# Editing a minibinder against a folate-pathway pyrophosphokinase

The target is 2-amino-4-hydroxy-6-hydroxymethyldihydropteridine pyrophosphokinase, a folate biosynthesis enzyme, from a Nitrospinota bacterium. The site is one face of a helix and its neighboring loops and strands. Every structure and binding outcome here is computed rather than measured.

Target sequence: MSEESRIFVSLGANLDEPAAQLKEAVKRLKKVPGLHFHGISSFYLTEPVGPVEQPQFFNAVAEWRTRLSPMEILASILQVEEEMGRKRTVRWGPRRIDIDLLLYAGRTIESPGLRVPHPSMHERRFVLEPLAELAPEMIHPPIGKTAAQLLSELPVGGPWIKRLDEQWT

Starting binder, 67 residues: DEEFDELFEAMRGNPHLRRIVVRKLMSALRRLRRGGNDDPEAIDSEFLKALREVLREIRRQEREKKQ

Structure prediction before any mutation:
Amino acid sequence: MSEESRIFVSLGANLDEPAAQLKEAVKRLKKVPGLHFHGISSFYLTEPVGPVEQPQFFNAVAEWRTRLSPMEILASILQVEEEMGRKRTVRWGPRRIDIDLLLYAGRTIESPGLRVPHPSMHERRFVLEPLAELAPEMIHPPIGKTAAQLLSELPVGGPWIKRLDEQWT
Amino acid sequence: DEEFDELFEAMRGNPHLRRIVVRKLMSALRRLRRGGNDDPEAIDSEFLKALREVLREIRRQEREKKQ
């Protein structure tokens, strides 16, 4: 009997009631056959990263158990993002939700459209804070450090982050 | 594969292309579920096939534009 893999998915939104968008994304992901919810971090309010000025983000990390292949997970993620984008009033507007596969058990994956561990996760406080809350012991396979270690090694003075009391239910 | 990476990069700026790719991947997933195939390599092969079909269609459209 094959074991399920432990996987982690990041969620981010900064448009149209971000907490509600994250809740909707989790709801849709729970309906994916073969993707079994295990736990989720707090909501985090985070400063946007990048050259374009944007509203503040809500971020979270969710843990799942699955026998789905990495490509099946990618297809499902893209479908959820597409479905949530179709509810926008602007046909060509920005997406309301960003969903990324961060870790797939202890595997390193280089498949079309999919890099695992996510190439930038080890540098992103908005990923590492929620991940370390949820699974501080989880190893980043190529680097060989835990989520907690990676978080503690982030440079001082980066973008701010705040853990929120917002409830998932 | 570099051409698949270019496809996924192009999707970021092209919602129409993204929709095409998503439809093809979901069609591949439906075929796998009907067949009950759990082999990870067979699953990945179906998704790669779907992505190649998208690439061929894009290249065909580009050739038609140049004519």

The binder's first and third helices meet the target around Pro112, while its second lies along the target helix running from Pro70 to Glu82. Each variant is made from the baseline, the best design so far, and compared with it.

## Asp5 to Ser

What would you expect Asp5 to Ser to do to binding? It is predicted to weaken it. Asp5, in the binder's first helix, forms a salt bridge with the target's Arg115. Serine is shorter and uncharged and finds no lasting partner, so the lost charge pair probably explains the decline.

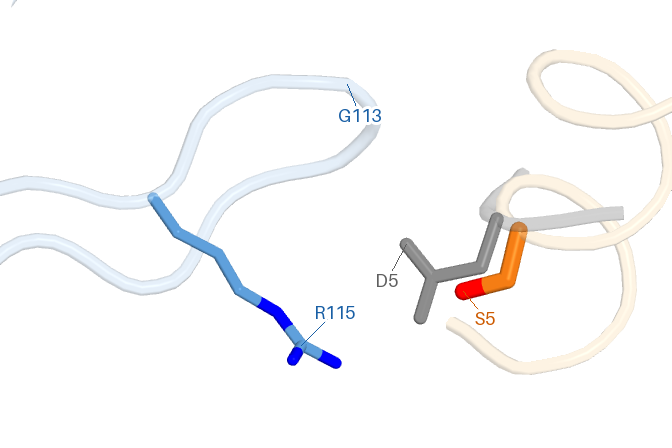
Asp5 to Ser near Gly113 and Arg115, with the old side chain gray, the new one orange and target residues blue. These views use one predicted model apiece and draw its polar contacts as dashes; a bond that most other predictions lack is treated as absent in the text.

## Arg18 to Trp, Arg33 to Asn and Asp44 to Phe

Do these edits make the binder stick better? No, predicted binding is far worse. In the baseline, Arg18 pairs with the target's Glu81 and Glu82, Arg33 rests against its Pro33, and Asp44 grazes its Met71. The variant has no reliable docked arrangement, and no single edit can be blamed.

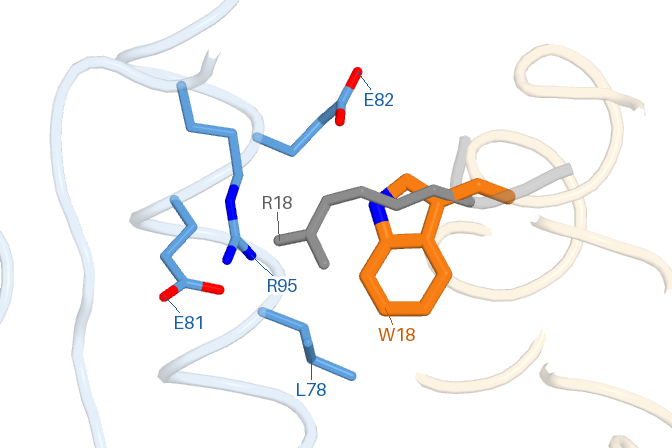
Arg18 to Trp, overlaid on the earlier pose, with target Leu78, Glu81, Glu82 and Arg95.

## Phe8 to Trp

After Phe8 to Trp, how well does the binder bind? Far less well, the prediction says. Phe8, in the first helix, nestles against the target's Leu74, Pro112 and Gly113. With tryptophan the binder cannot be placed with confidence, perhaps because the double ring is too large for this spot.

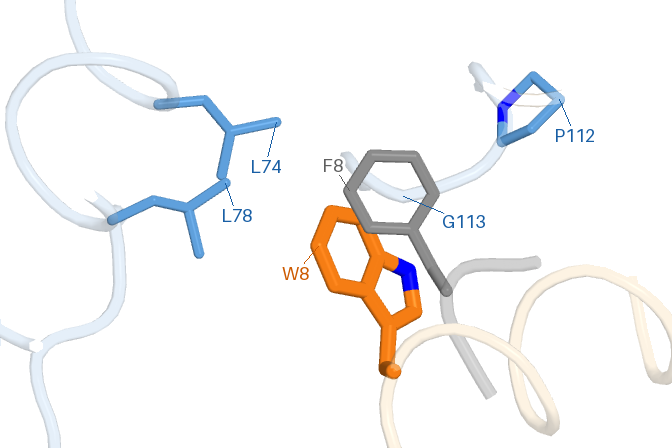
Phe8 to Trp with target Leu74, Leu78, Pro112 and Gly113.

## Phe8 to His

What might histidine at position 8 do? It is expected to weaken binding greatly, again leaving the docking uncertain. Histidine is smaller and more polar than phenylalanine. Since tryptophan also fares badly, this patch seems to need both phenylalanine's size and its nonpolar character.

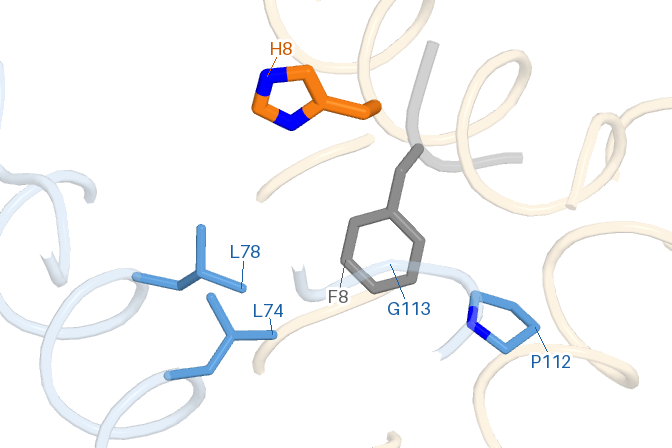
Phe8 to His with target Leu74, Leu78, Pro112 and Gly113.

## Leu25 to Asp

Does Leu25 to Asp help the binder hold on? No, modelled binding is far worse, with no dependable pose. Leu25, in the second helix, only brushes the target's Ala75 and Leu78. Even so, a charge is probably costly in such nonpolar surroundings, and aspartate may also unsettle the binder's helix.

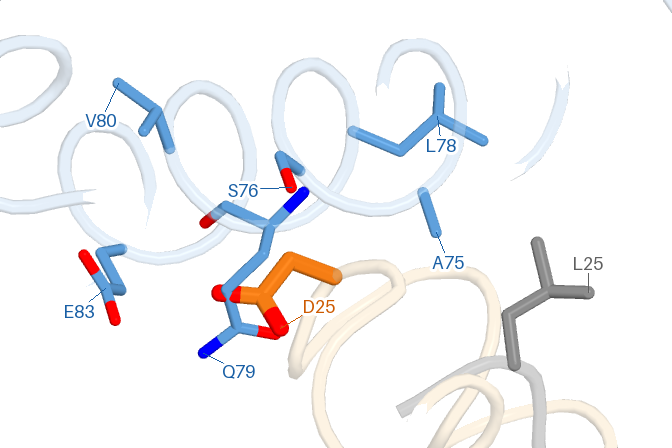
Leu25 to Asp, overlaid on the earlier pose, near target Ala75, Leu78 and Gln79.

## Val22 to Asn

How well does the binder bind after Val22 to Asn? Far less well, by prediction. Val22, in the second helix, sits against the target's Leu78 and Gln79. With asparagine no clear binding position emerges. Its polar amide is probably a poor substitute for valine beside the leucine.

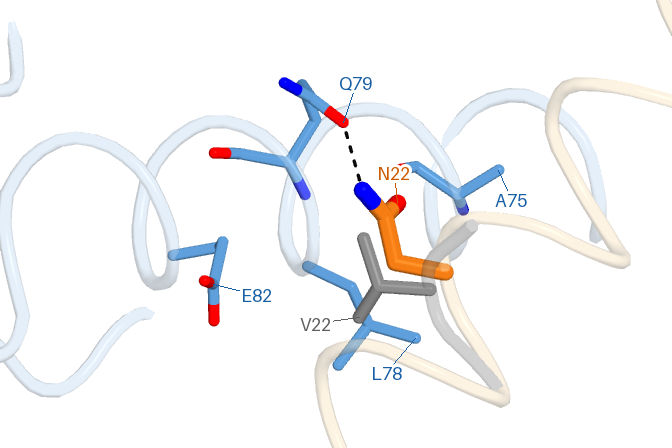
Val22 to Asn with target Ala75, Leu78, Gln79 and Glu82.

## Arg18 to Glu

What should reversing the charge at position 18 do? It is predicted to strengthen binding, and Glu18 joins the baseline. Arg18, in the second helix, has salt bridges to the target's Glu81 and Glu82 and a hydrogen bond to the Leu78 backbone, but lies near the positive Arg95.

Glutamate gives up those bonds and pairs with the target's Arg88 and Arg95, while touching Glu82 and sitting near the like-charged Glu81. On this mixed surface, matching the arginines appears to be the better trade.

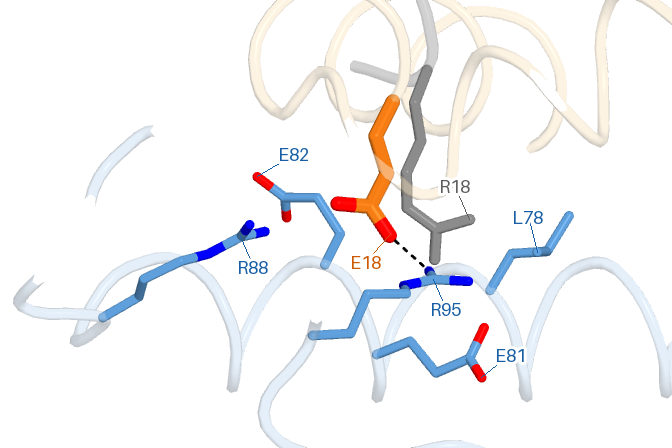
Arg18 to Glu with target Leu78, Glu81, Glu82, Arg88 and Arg95.

## Pro40 to Glu

Does Pro40 to Glu improve binding? No, the computed result is far worse. Pro40, in the third helix, has no lasting contact with the target, and the variant cannot be docked reliably. The contacts do not explain this outcome.

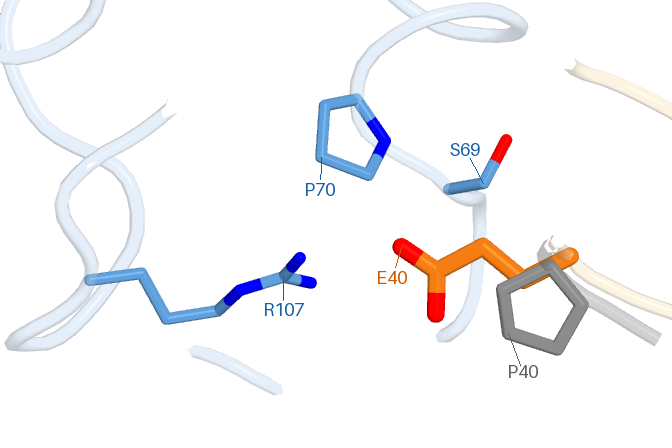
Pro40 to Glu, overlaid on the earlier pose, with target Ser69, Pro70 and Arg107.

## Phe4 to Leu

After Phe4 to Leu, how well does the binder bind? About as well as before, in the model. Both side chains lean from the first helix onto the target's Pro112, suggesting that this nonpolar contact needs no aromatic ring. The baseline keeps Phe4.

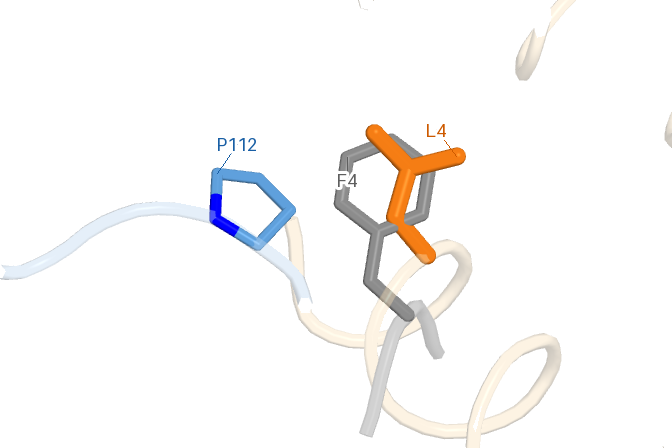
Phe4 to Leu with target Pro112.

## Arg12 to Glu, Leu25 to Ile and Leu48 to Tyr

What would you expect from these edits together? They are predicted to strengthen binding, and all three are carried forward. In the third helix, Tyr48 keeps leucine's contact with the target's Pro112, reaches Met71 and hydrogen-bonds to the Pro112 backbone. Glu12 removes a positive charge near the target's Arg95, gives up a salt bridge to Asp98 and grazes Arg91. Ile25 only skims Ala75 and Leu78, whereas leucine presses on Ala75 in the preceding baseline.

Elsewhere, the target's Leu74 exchanges binder Phe8 for Phe47, its Arg95 loses the bridge to Glu18, and its Glu72 loses contact with Leu29. Tyrosine's added interactions are a plausible contributor, but no edit is tested alone.

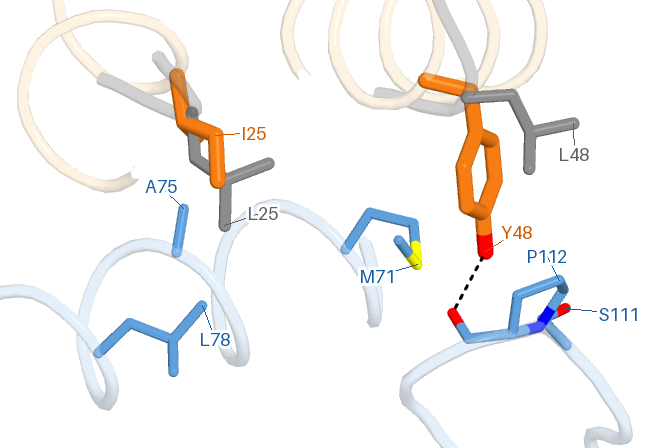
Leu48 to Tyr and Leu25 to Ile with target Met71, Ala75, Leu78, Ser111 and Pro112.

## Val22 to Ile

Does Val22 to Ile give a better grip? No, predicted binding is worse. Isoleucine touches the same target residues as valine: Leu78, Gln79 and Glu82. However, binder Asp5 loses its bridge to Arg115, and binder Phe47 loses contact with Ala75. The extra carbon may nudge the whole binder out of place.

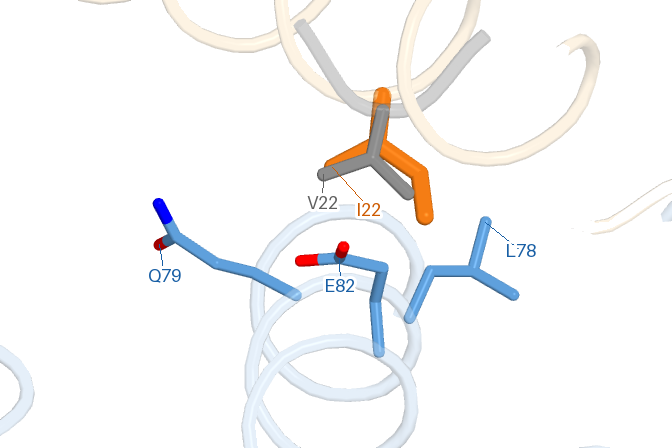
Val22 to Ile with target Leu78, Gln79 and Glu82.

## Pro40 to Glu

How well does the present baseline bind after Pro40 to Glu? Better than before, by prediction, and the edit is kept. Pro40 now grazes the target's Ser69, while glutamate rests against it and forms a salt bridge with Arg107.

The same edit fares far worse before the changes at binder positions 12, 25 and 48. Those may have brought Arg107 within reach, so an edit is worth judging in the design that carries it.

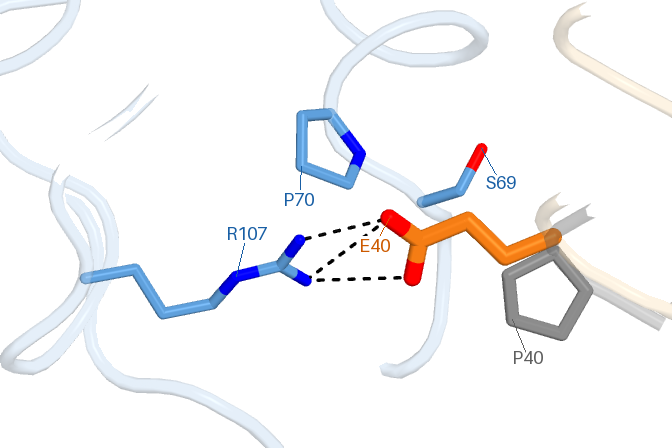
Pro40 to Glu with target Ser69, Pro70 and Arg107.

## Lys24 to Ala

What might Lys24 to Ala do to binding? Essentially nothing, the model suggests. Neither residue at this second-helix position keeps contact with the target, and both suit a helix. Lys24 stays.

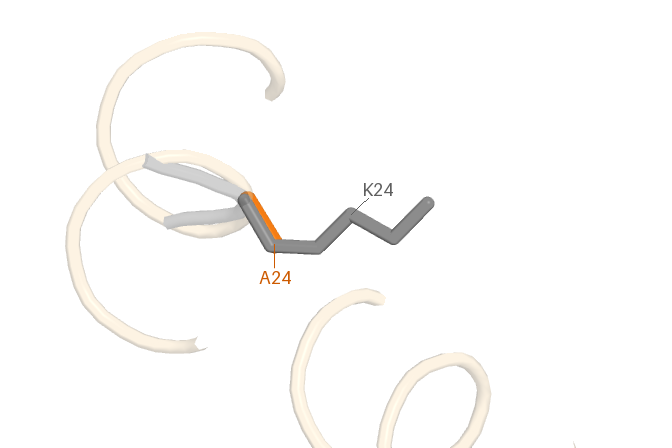
Lys24 to Ala, with no target residue close enough to draw.

## Glu9 to Arg, Val22 to Ile and Leu29 to Phe

Do these edits tighten binding? No, it is predicted to be worse. Arg9 brushes the target's Trp92, where glutamate has no partner. Phe29 lies against Glu72 and Ala75, where leucine only grazes Ala75, and Ile22 keeps valine's contacts. Binder Glu18 also moves clear of the target's Glu81.

Ile22 is unfavorable on its own and may contribute here, but the effects of the other two edits cannot be separated. Added contact does not guarantee a better design.

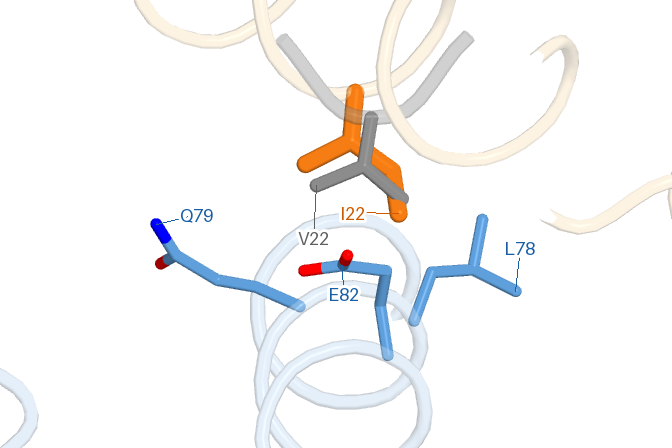
Val22 to Ile in the combined variant, with target Leu78, Gln79 and Glu82.

## Leu17 to Ala

After Leu17 to Ala, how well does the binder bind? Far less well, according to the computation. Neither residue holds a contact with the target, yet neighboring Glu18 draws away from the target's Glu81 and Glu82, and binder Pro15 meets Thr89. Leucine may support the binder's own fold, positioning this end of the second helix.

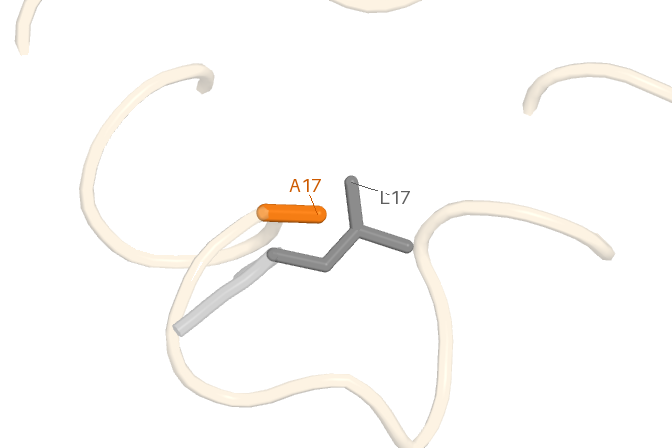
Leu17 to Ala, with no target residue close enough to draw.

## Arg19 to Phe, Val22 to Tyr and Tyr48 to Val

What would you expect this combination to do? It is predicted to weaken binding greatly, leaving no trustworthy pose. In the baseline, Arg19 and Val22 both touch the target's Glu82, and Tyr48 engages Met71 and Pro112. Two new rings may crowd the target helix, and valine lacks tyrosine's reach and hydroxyl, but each edit's share is unknown.

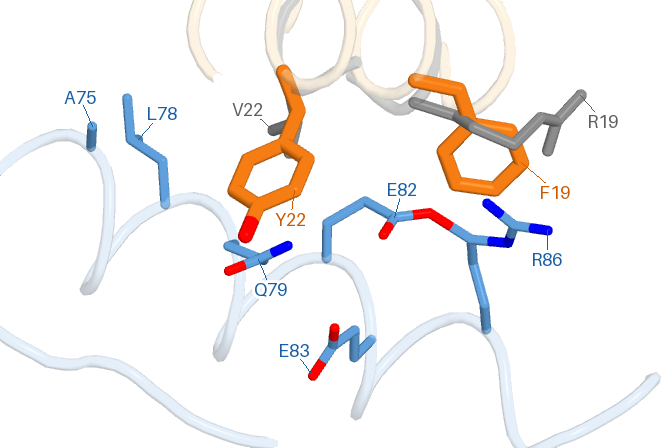
Val22 to Tyr and Arg19 to Phe, overlaid on the earlier pose, near target Leu78, Gln79, Glu82 and Arg86.

## The best design and what the target wants

The best design carries Arg12 to Glu, Arg18 to Glu, Leu25 to Ile, Pro40 to Glu and Leu48 to Tyr. It is predicted to bind far better than the starting binder, with a confidently modelled interface.

Final sequence: DEEFDELFEAMEGNPHLERIVVRKIMSALRRLRRGGNDDEEAIDSEFYKALREVLREIRRQEREKKQ

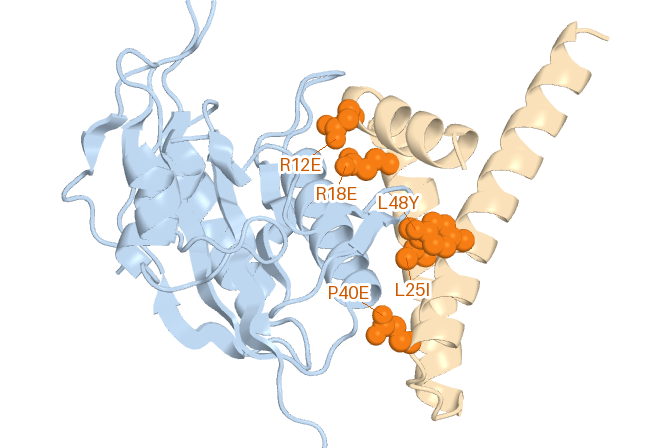
The final complex, with the target pale blue, the binder pale orange and the changed side chains as orange spheres.

The predictions favor a closely fitted nonpolar center. Around the target's Pro112, that means phenylalanine at binder position 8 and phenylalanine or leucine at 4, with Tyr48 adding a backbone hydrogen bond in the best design. Along the target helix, they favor compact valine at 22 against Leu78, accompanied by Met26, Ile43 and Phe47, whose replacements are untested.

Around this center, they favor acidic side chains facing the target's arginines. In the final model, Asp5 pairs with Arg115, Glu12 and Glu18 both with Arg95, and Glu40 with Arg107, though Glu40 helps only after the edits at 12, 25 and 48. Binder Arg33 supplies the opposite pairing, with the target's Glu72.

The predictions argue against tryptophan or histidine at binder position 8, larger or polar residues at 22, aspartate at 25 and loss of the charge at 5. They also disfavor trimming Leu17, even though it has no lasting contact with the target.